# Substitutions in a nanobody modelled against a bacterial LSM domain-containing protein

Target, a bacterial LSM domain-containing protein: MEESQDAYKKEYRKVTIRTIDGSTILGKVNIGIKDRVSDVFTKADNPFIVLFDAEHKDISGKVLFVNRNNIVWVEPED

Starting nanobody (numbered sequentially, not by an antibody scheme): QVQLVETGGGLVQPGGSLRLSCTASGFTDDDDYMTWYRQAPGKQRELVAVISIGNGDTNYTDSVRGRFTISRDNTKNMVYLQMNSLKPEDTAVYYCNVNESDSWGQGTQVTVSS

Modelled complex:
């Protein structure tokens, strides 16, 4: 009776994101049913990425919205 | 079987309030999260708010911060979006989503017009 949870698949992957202001953000993205971390960033259905457990400057354990237009590179931590 | 039902939309004047509700089957995990999106005609779907189910952590897009509040009723598998100080630019179909899945409900129309 848990088939609905399979439809809401979660697969969190750690990433490091470099932004155009020179900041580096650590966090997790949910790739869901996608095969690759890169699909989250390249197959956009909105301008923002939701990043969980984000670490940025003095912020830790927060949910951040990262504008994909401000991303220079993403480093997946397979 | 995934079932997402959004309700609570309507026609309201600027400055008014609405409360949207989202019922989603099957989410009870601490690492699940619920998002509200909105989409105006001819525009890309826009992320509005997120709530993490386990720790209650929230975030909002800048255009709604301070006006919208996302919340959860643990006992009813329901998530709400309280929308205050509504503006014409908030006009859109609002959708909820679980874990940023590709499963979507029909949405609920919010129209802010004088």
């Amino acid at each position: 009776m848990e088939e609905s949870q399979d439809a809401y698949k979660k697969e969190y992957r750690k990433v490091t994101i470099r932004t155009i202001d020179g900041s580096t953000i650590l966090g997790k993205v949910n790739i869901g049913i996608k095969d690759r971390v890169s699909d989250v960033f390249t197959k956009a259905d909105n301008p923002f990425i939701v990043l969980f457990d984000a670490e940025h400057k003095d912020i830790s354990g927060k949910v951040l919205f990262v504008n994909r237009n401000n991303i220079v590179w993403v480093e997946p931590e397979d | 079987q995934v079932q997402l039902v959004e309700t609570g939309g309507g026609l309201v004047q600027p400055g008014g309030s609405l409360r949207l509700s989202c019922t989603a089957s099957g989410f009870t995990d601490d690492d699940d999260y619920m998002t509200w999106y909105r989409q105006a005609p001819g525009k890309q779907r826009e992320l509005v708010a997120v709530i993490s189910i386990g720790n209650g952590d929230t975030n909002y897009t800048d255009s709604v911060r301070g006006r919208f509040t996302i919340s959860r009723d643990n006992t009813k598998n329901m998530v709400y979006l309280q929308m205050n100080s509504l503006k014409p630019e908030d006009t859109a179909v609002y959708y909820c989503n679980v874990n940023e899945s590709d499963s979507w409900g029909q949405g609920t129309q919010v129209t802010v017009s004088s």

All structures and binding effects here were predicted by a model, and experiments might show something different.

## Round 1: N59D/V98F

N59D/V98F was computed to be neutral, so the starting nanobody remained the working design. In CDR2, N59 had hydrogen-bonded to the backbone of target V63 and rested against target F65. Aspartate, which lacks asparagine's side-chain donor, bonded to the F65 backbone instead. In CDR3, F98 lay against target Y8 as valine had, and the larger ring brought no evident gain.

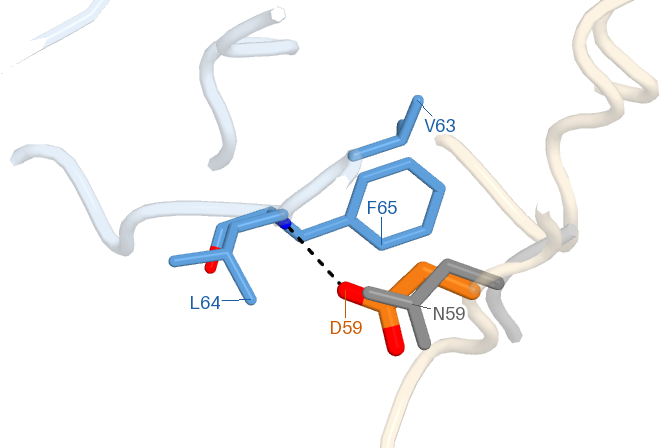
N59D near target V63, L64 and F65, with the old side chain gray, the new one orange and target residues blue. Throughout, dashed lines are the polar contacts of just the one model drawn; a bond that most other predictions lack is treated as absent in the text.

## Round 2: D29M/Y33H/N59V

D29M/Y33H/N59V was computed to be unfavorable and was dropped. In CDR1, D29 had formed a salt bridge with target K10, while Y33 had covered target Y12, N30 and F52 and hydrogen-bonded to N30. The variant could not be placed reliably, leaving its contacts unknown. Methionine cannot form a salt bridge, nor can valine replace the side-chain hydrogen bond of binder N59, so lost polar contacts were a plausible cause.

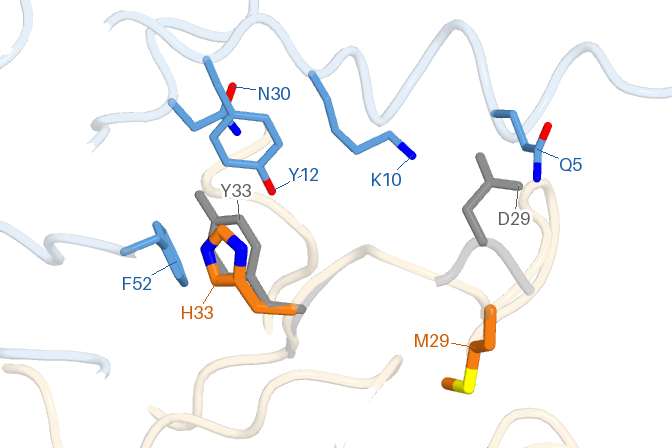
Y33H and D29M overlaid on the earlier pose, with target Q5, K10, Y12, N30 and F52.

## Round 3: Y33L/V98H

The computed effect of Y33L/V98H was negligible, and the working design stood. L33 kept tyrosine's contact with target F52 but not those with Y12 and N30, while H98 still met target Y8. The nanobody shifted: its D29 and D32 gained hydrogen bonds to target Y8, and its S25, D31 and N59 lost their hydrogen bonds to the target. These gains and losses may have cancelled.

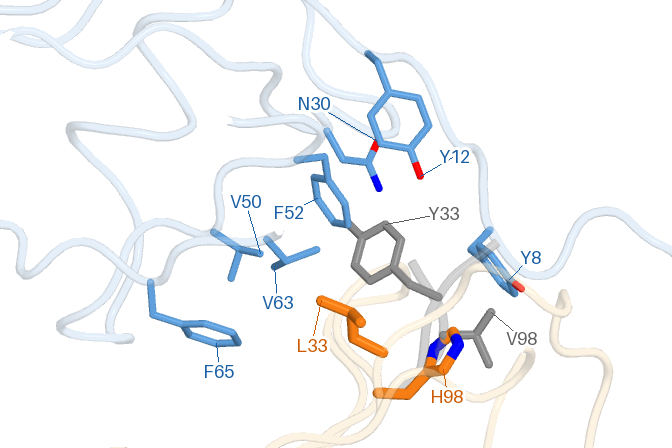
Y33L and V98H with target Y8, Y12, N30 and F52 among the surrounding residues.

## Round 4: T28I/Y33H

T28I/Y33H was also computed to be neutral and was not kept. In CDR1, I28 reached target Y8, where threonine had lacked a steady partner. H33 preserved the packing against target Y12, N30 and F52, but hydrogen-bonded to Y12 in place of N30. Losses elsewhere, including the salt bridge from binder D31 to target K10, may have offset the gains. Histidine's tolerance here suggested that it did not explain round 2 alone.

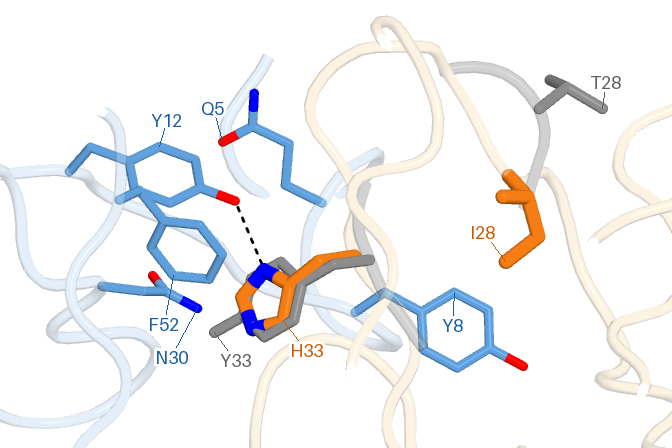
Y33H and T28I with target Q5, Y8, Y12, N30 and F52.

## Round 5: Y33N/V50T/S101A

Y33N/V50T/S101A was computed to be strongly unfavorable and was discarded. Binder V50, in CDR2, had sat against the hydrophobic target residues V63 and F65, while S101, in CDR3, had only grazed target A7 and Y8. No dependable pose emerged. Replacing the Y33 ring with a small amide and adding a hydroxyl at position 50 may have weakened nonpolar packing, but the substitutions could not be judged separately.

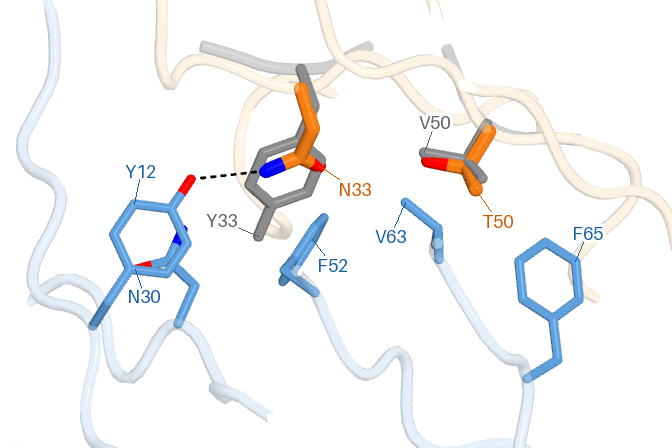
Y33N and V50T with target Y12, N30, F52, V63 and F65.

## Round 6: T28Q/D32P/S52V

T28Q/D32P/S52V was computed to be favorable and became the working design. In CDR2, S52 had only brushed target F52 and V63, whereas valine settled against F52, giving that ring a nonpolar neighbor. Q28 made slight contact with target Y8.

P32 gave up aspartate's salt bridge and scarcely reached target K10. Binder D31 also lost its bridge to K10 but gained a backbone hydrogen bond to it, and binder Y33 now leaned on that lysine. Added packing or a proline-stiffened CDR1 could have outweighed the lost charge pairs, though neither was isolated.

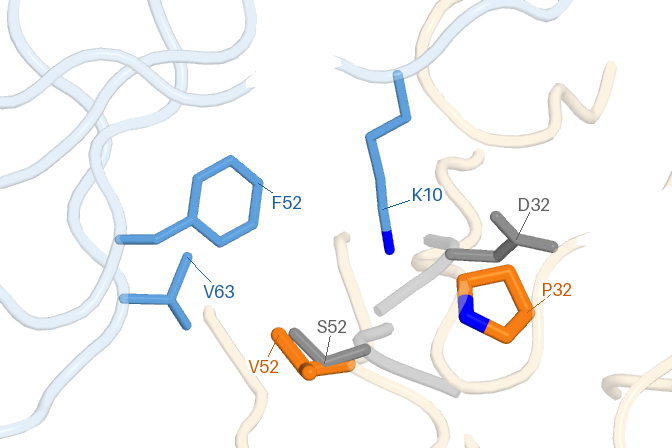
D32P and S52V with target K10, F52 and V63.

## Round 7: Y33E/T58R/N99T

Y33E/T58R/N99T, computed to be unfavorable, was set aside. E33 hydrogen-bonded to target Y12 and N30 but lacked tyrosine's contact with K10. In CDR3, N99 had lain against target K10 and made a backbone hydrogen bond to N30; threonine engaged target Y8 and F52 instead. R58 found no lasting partner, and binder D29 lost its salt bridge. A looser hold on target K10, or the cost of placing a carboxylate among aromatic rings, may explain the result.

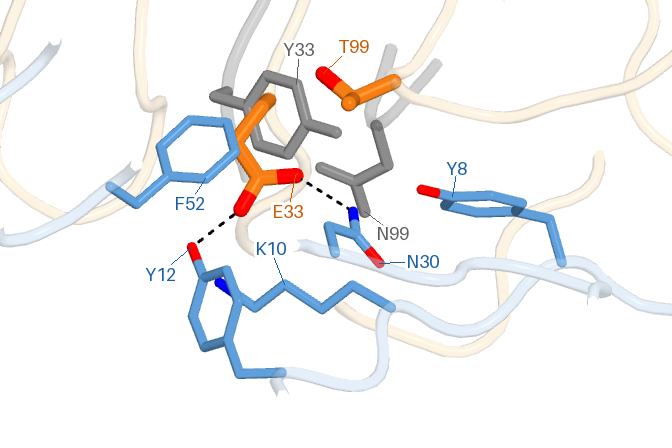
Y33E and N99T with target Y8, K10, Y12, N30 and F52.

## Round 8: Y33I/S103Q

Y33I/S103Q was computed to be favorable, and both substitutions were carried forward. I33 fitted against target K10, N30 and F52, as tyrosine had, and also reached Y12. Tyrosine's hydrogen bond to target N30 disappeared, but binder E100 supplied one. In CDR3, Q103 lay along target A7 and Y8, where the shorter serine had hardly reached A7. Fuller packing at either site could have produced the gain.

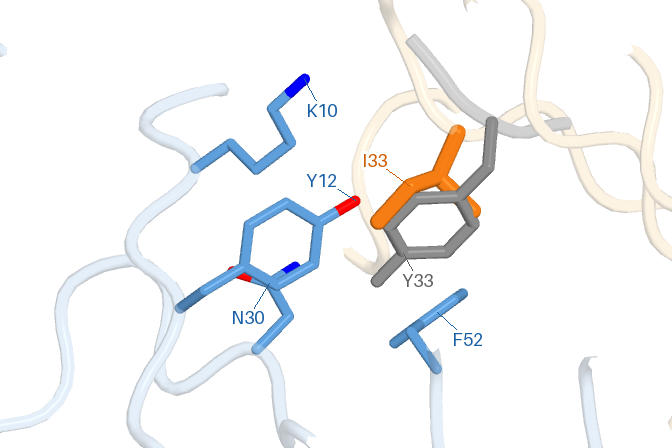
Y33I with target K10, Y12, N30 and F52.

## Round 9: D29Q/N55Y/Q103K

For D29Q/N55Y/Q103K the computed effect was strongly unfavorable, and nothing was kept. Q29 lost the salt bridge to target K10, and K103 lost the contact with target A7 and Y8. Y55, in CDR2, gained packing against target F52 and V63, but the nanobody moved and its I33 parted from target K10 and Y12. The new hydrophobic contacts apparently could not compensate for releasing the target's A7 to Y12 stretch.

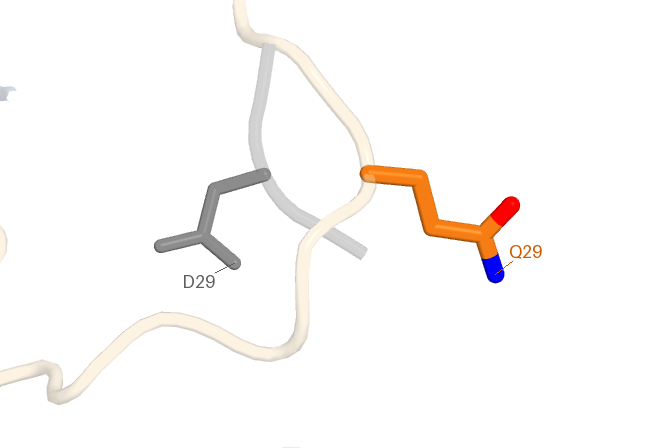
D29Q with the old binder overlaid on the new pose and no target residue near enough to draw.

## Round 10: I33V/N99D

I33V/N99D was computed to be strongly unfavorable, leaving the working design unchanged. The variant had no trustworthy placement, although both substitutions looked conservative. Binder N99 had hydrogen-bonded to the backbone of target Y8 while also contacting K10 and N30. Aspartate's side chain cannot donate a hydrogen bond, which may have mattered more than any attraction to the lysine. Valine also offered less surface than I33 for packing against target Y12 and F52.

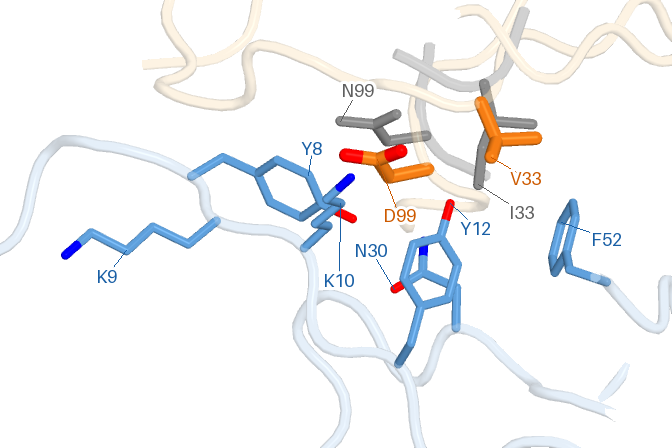
N99D and I33V with target Y8, K9, K10, Y12, N30 and F52.

## Round 11: N59K/N99E/S101Y

N59K/N99E/S101Y was computed to be highly unfavorable and was rejected. Long, charged side chains replaced the asparagines that had bonded to the target backbone at V63 and Y8, and a bulky ring replaced S101, which by now rested on target Y8. Lost hydrogen bonds and crowding were both possible, but there was no reliable structure to distinguish them.

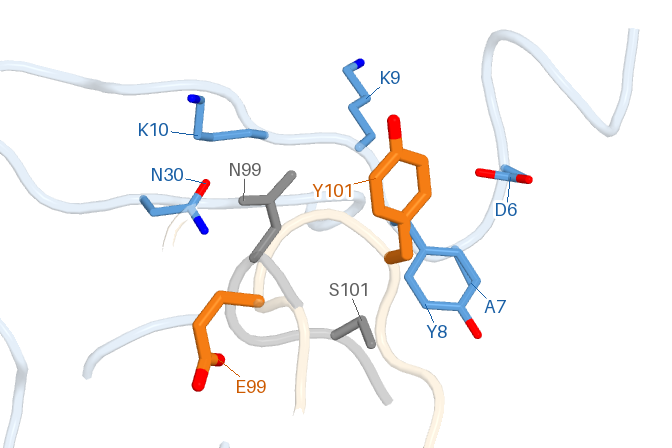
N99E and S101Y overlaid on the earlier pose, with target D6 through K10 and N30.

## Round 12: D57R/E100N/S101A

D57R/E100N/S101A was likewise computed to be strongly unfavorable and was dropped. In CDR2, D57 had sat near the like-charged target D53, so arginine might have relieved a repulsion. However, binder E100 had bonded to target N30 and touched F52, and binder S101 had met target Y8. Disturbing these CDR3 contacts may have overwhelmed any benefit, though the variant's position was too uncertain to tell.

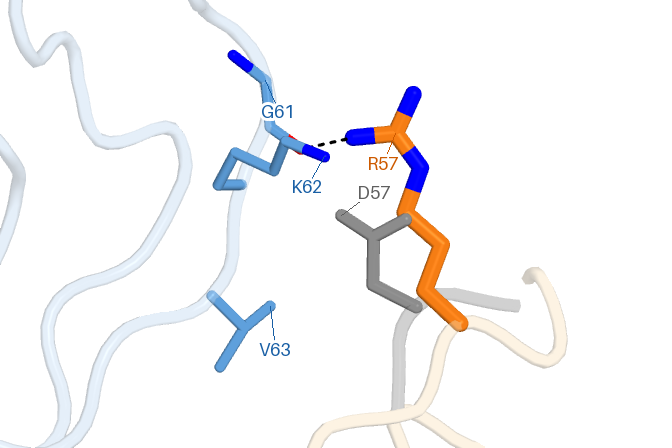
D57R with target G61, K62 and V63.

## Round 13: N59G/N99R/D102K

The computation rated N59G/N99R/D102K strongly unfavorable, and the working design stood. Glycine removed the side chain that had held target V63 and F65, while arginine brought positive charge to a site beside target K10. Binder D102 had made no stable contact. With no credible pose for the variant, lost anchoring and charge repulsion remained inferences.

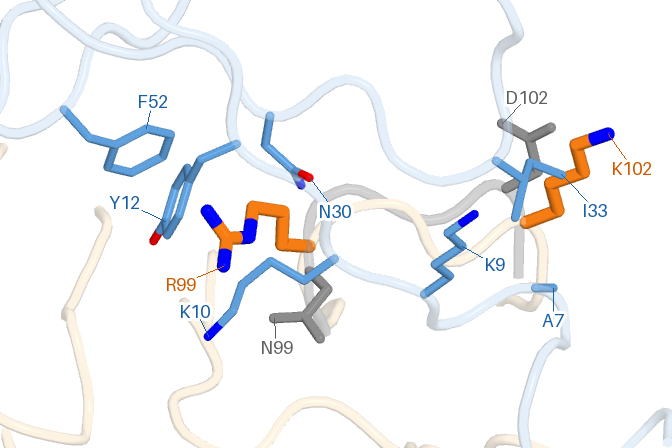
N99R and D102K overlaid on the earlier pose, with target residues including K9, K10, Y12 and N30.

## Round 14: D57E/T58S

D57E/T58S was computed to be favorable and entered the working design. Whereas D57 had lain near target D53, glutamate, longer by a methylene group, rested against target G61 and K62 and formed a salt bridge with K62. Binder position 58 had no steady contact before or after. Trading a like-charged neighbor for an oppositely charged one was the likelier explanation, although D57E was not tested alone.

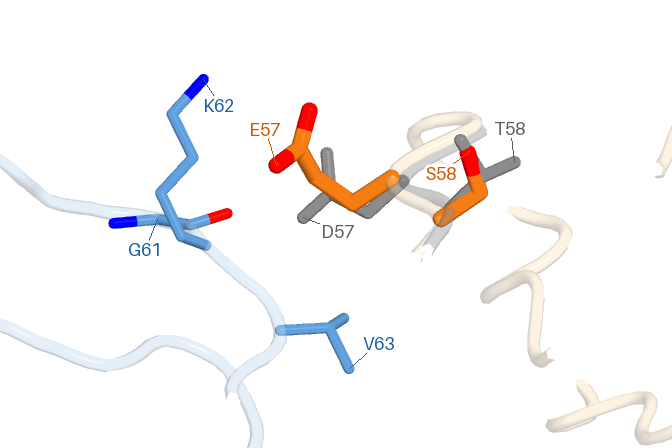
D57E and T58S with target G61, K62 and V63.

## Round 15: F27Y/N99W

F27Y/N99W was computed to be strongly unfavorable and was not retained. F27, in CDR1, had no persistent target contact, whereas N99 had fitted among target Y8, K10 and N30. The variant gave no convincing pose. Tryptophan probably could not reproduce the small amide's fit and hydrogen bonding, though an effect of Y27 on loop shape could not be excluded.

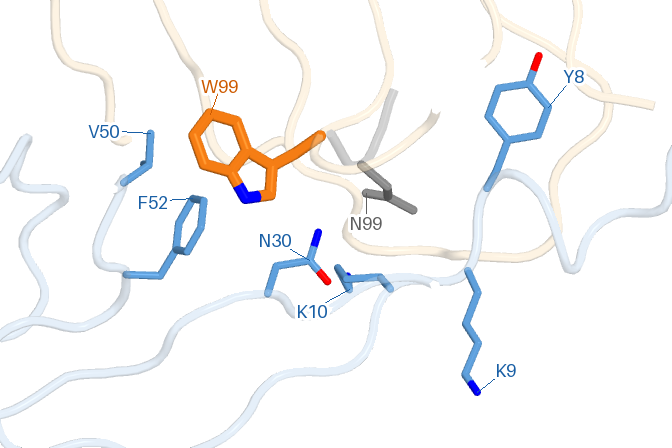
N99W overlaid on the earlier pose, with target Y8, K9, K10, N30, V50 and F52.

## Round 16: D31Y/S101A

D31Y/S101A, computed to be highly unfavorable, was discarded. Binder D31 had made a backbone hydrogen bond to target K10, and binder S101 had touched target Y8. The new contacts could not be established, and the old ones did not readily explain so large a loss. Every variant containing S101A had fared much worse, but always alongside other substitutions.

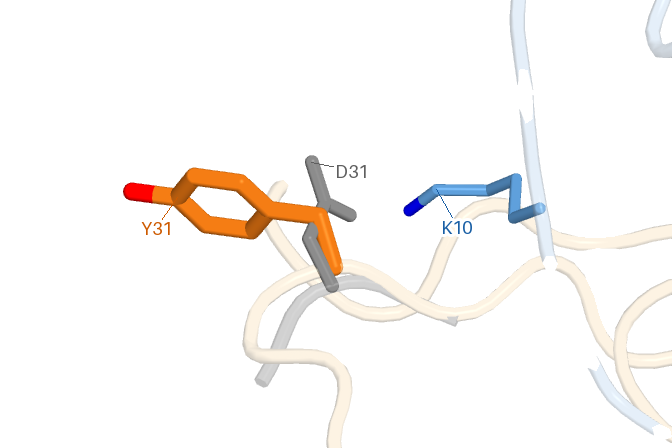
D31Y overlaid on the earlier pose, with target K10.

## Round 17: Q28T/P32D/Q103S

Q28T/P32D/Q103S, which restored three starting residues, was computed to be unfavorable and was not adopted. Q28 had by now reached target Q5, and Q103 had covered target A7 and Y8; their shorter replacements held neither site. D32 regained its salt bridge to target K10 and met Y8, but the pose changed and binder I33 lost target K10 and Y12. Together, the glutamines and proline appeared to be worth more than that bridge.

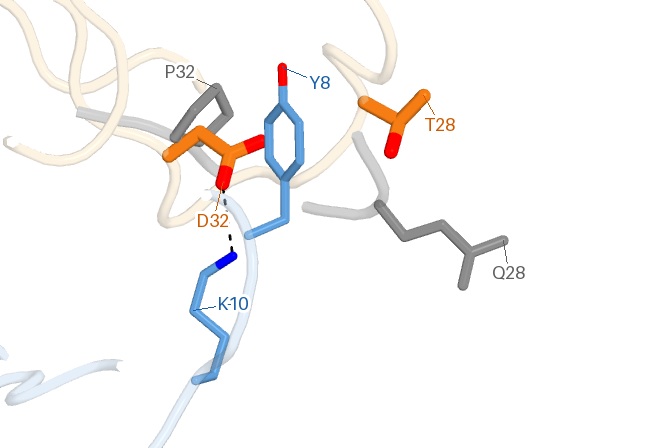
P32D and Q28T with target Y8 and K10, the old binder overlaid on the new pose.

## The final design

The best design was the one from round 14: QVQLVETGGGLVQPGGSLRLSCTASGFQDDDPIMTWYRQAPGKQRELVAVIVIGNGESNYTDSVRGRFTISRDNTKNMVYLQMNSLKPEDTAVYYCNVNESDQWGQGTQVTVSS

It carried T28Q/D32P/Y33I/S52V/D57E/T58S/S103Q and was computed to be far more favorable than the start, with moderate confidence in its predicted interface.

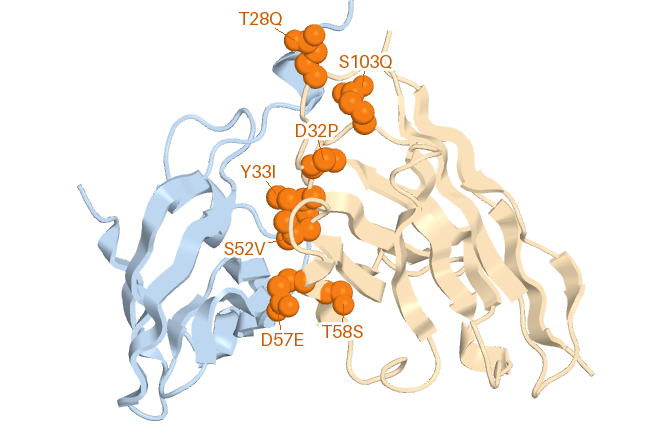
The final complex, with the target pale blue, the binder pale orange and side chains differing from the start as orange spheres.

## What the predictions favored

The predictions favored a binder that held target Y8 and K10 while covering the strands around target F52 and F65. Binder V2, V98, S101 and Q103 gathered around Y8, while acidic D29 and a backbone hydrogen bond from D31 secured K10. Binder N99 linked both residues to target N30, and a small neutral amide appeared to suit that position: every variant replacing it did worse, although none changed it alone.

On the strands, the preferred design placed branched nonpolar I33 and V52 against target F52, and L47 and V50 against target F65. Binder position 33 also accommodated tyrosine, histidine and leucine. Polar side chains completed the interface, with binder E100 bonding to target N30, N59 to the backbone of target V63, and the long acidic E57 pairing with target K62.

The predictions disfavored combinations that replaced binder N99, removed the charge at 29, put asparagine or glutamate at 33, or altered E100 and S101. Extra aromatic packing or another salt bridge brought no predicted advantage when the nanobody shifted and its I33 lost contact with target K10 and Y12.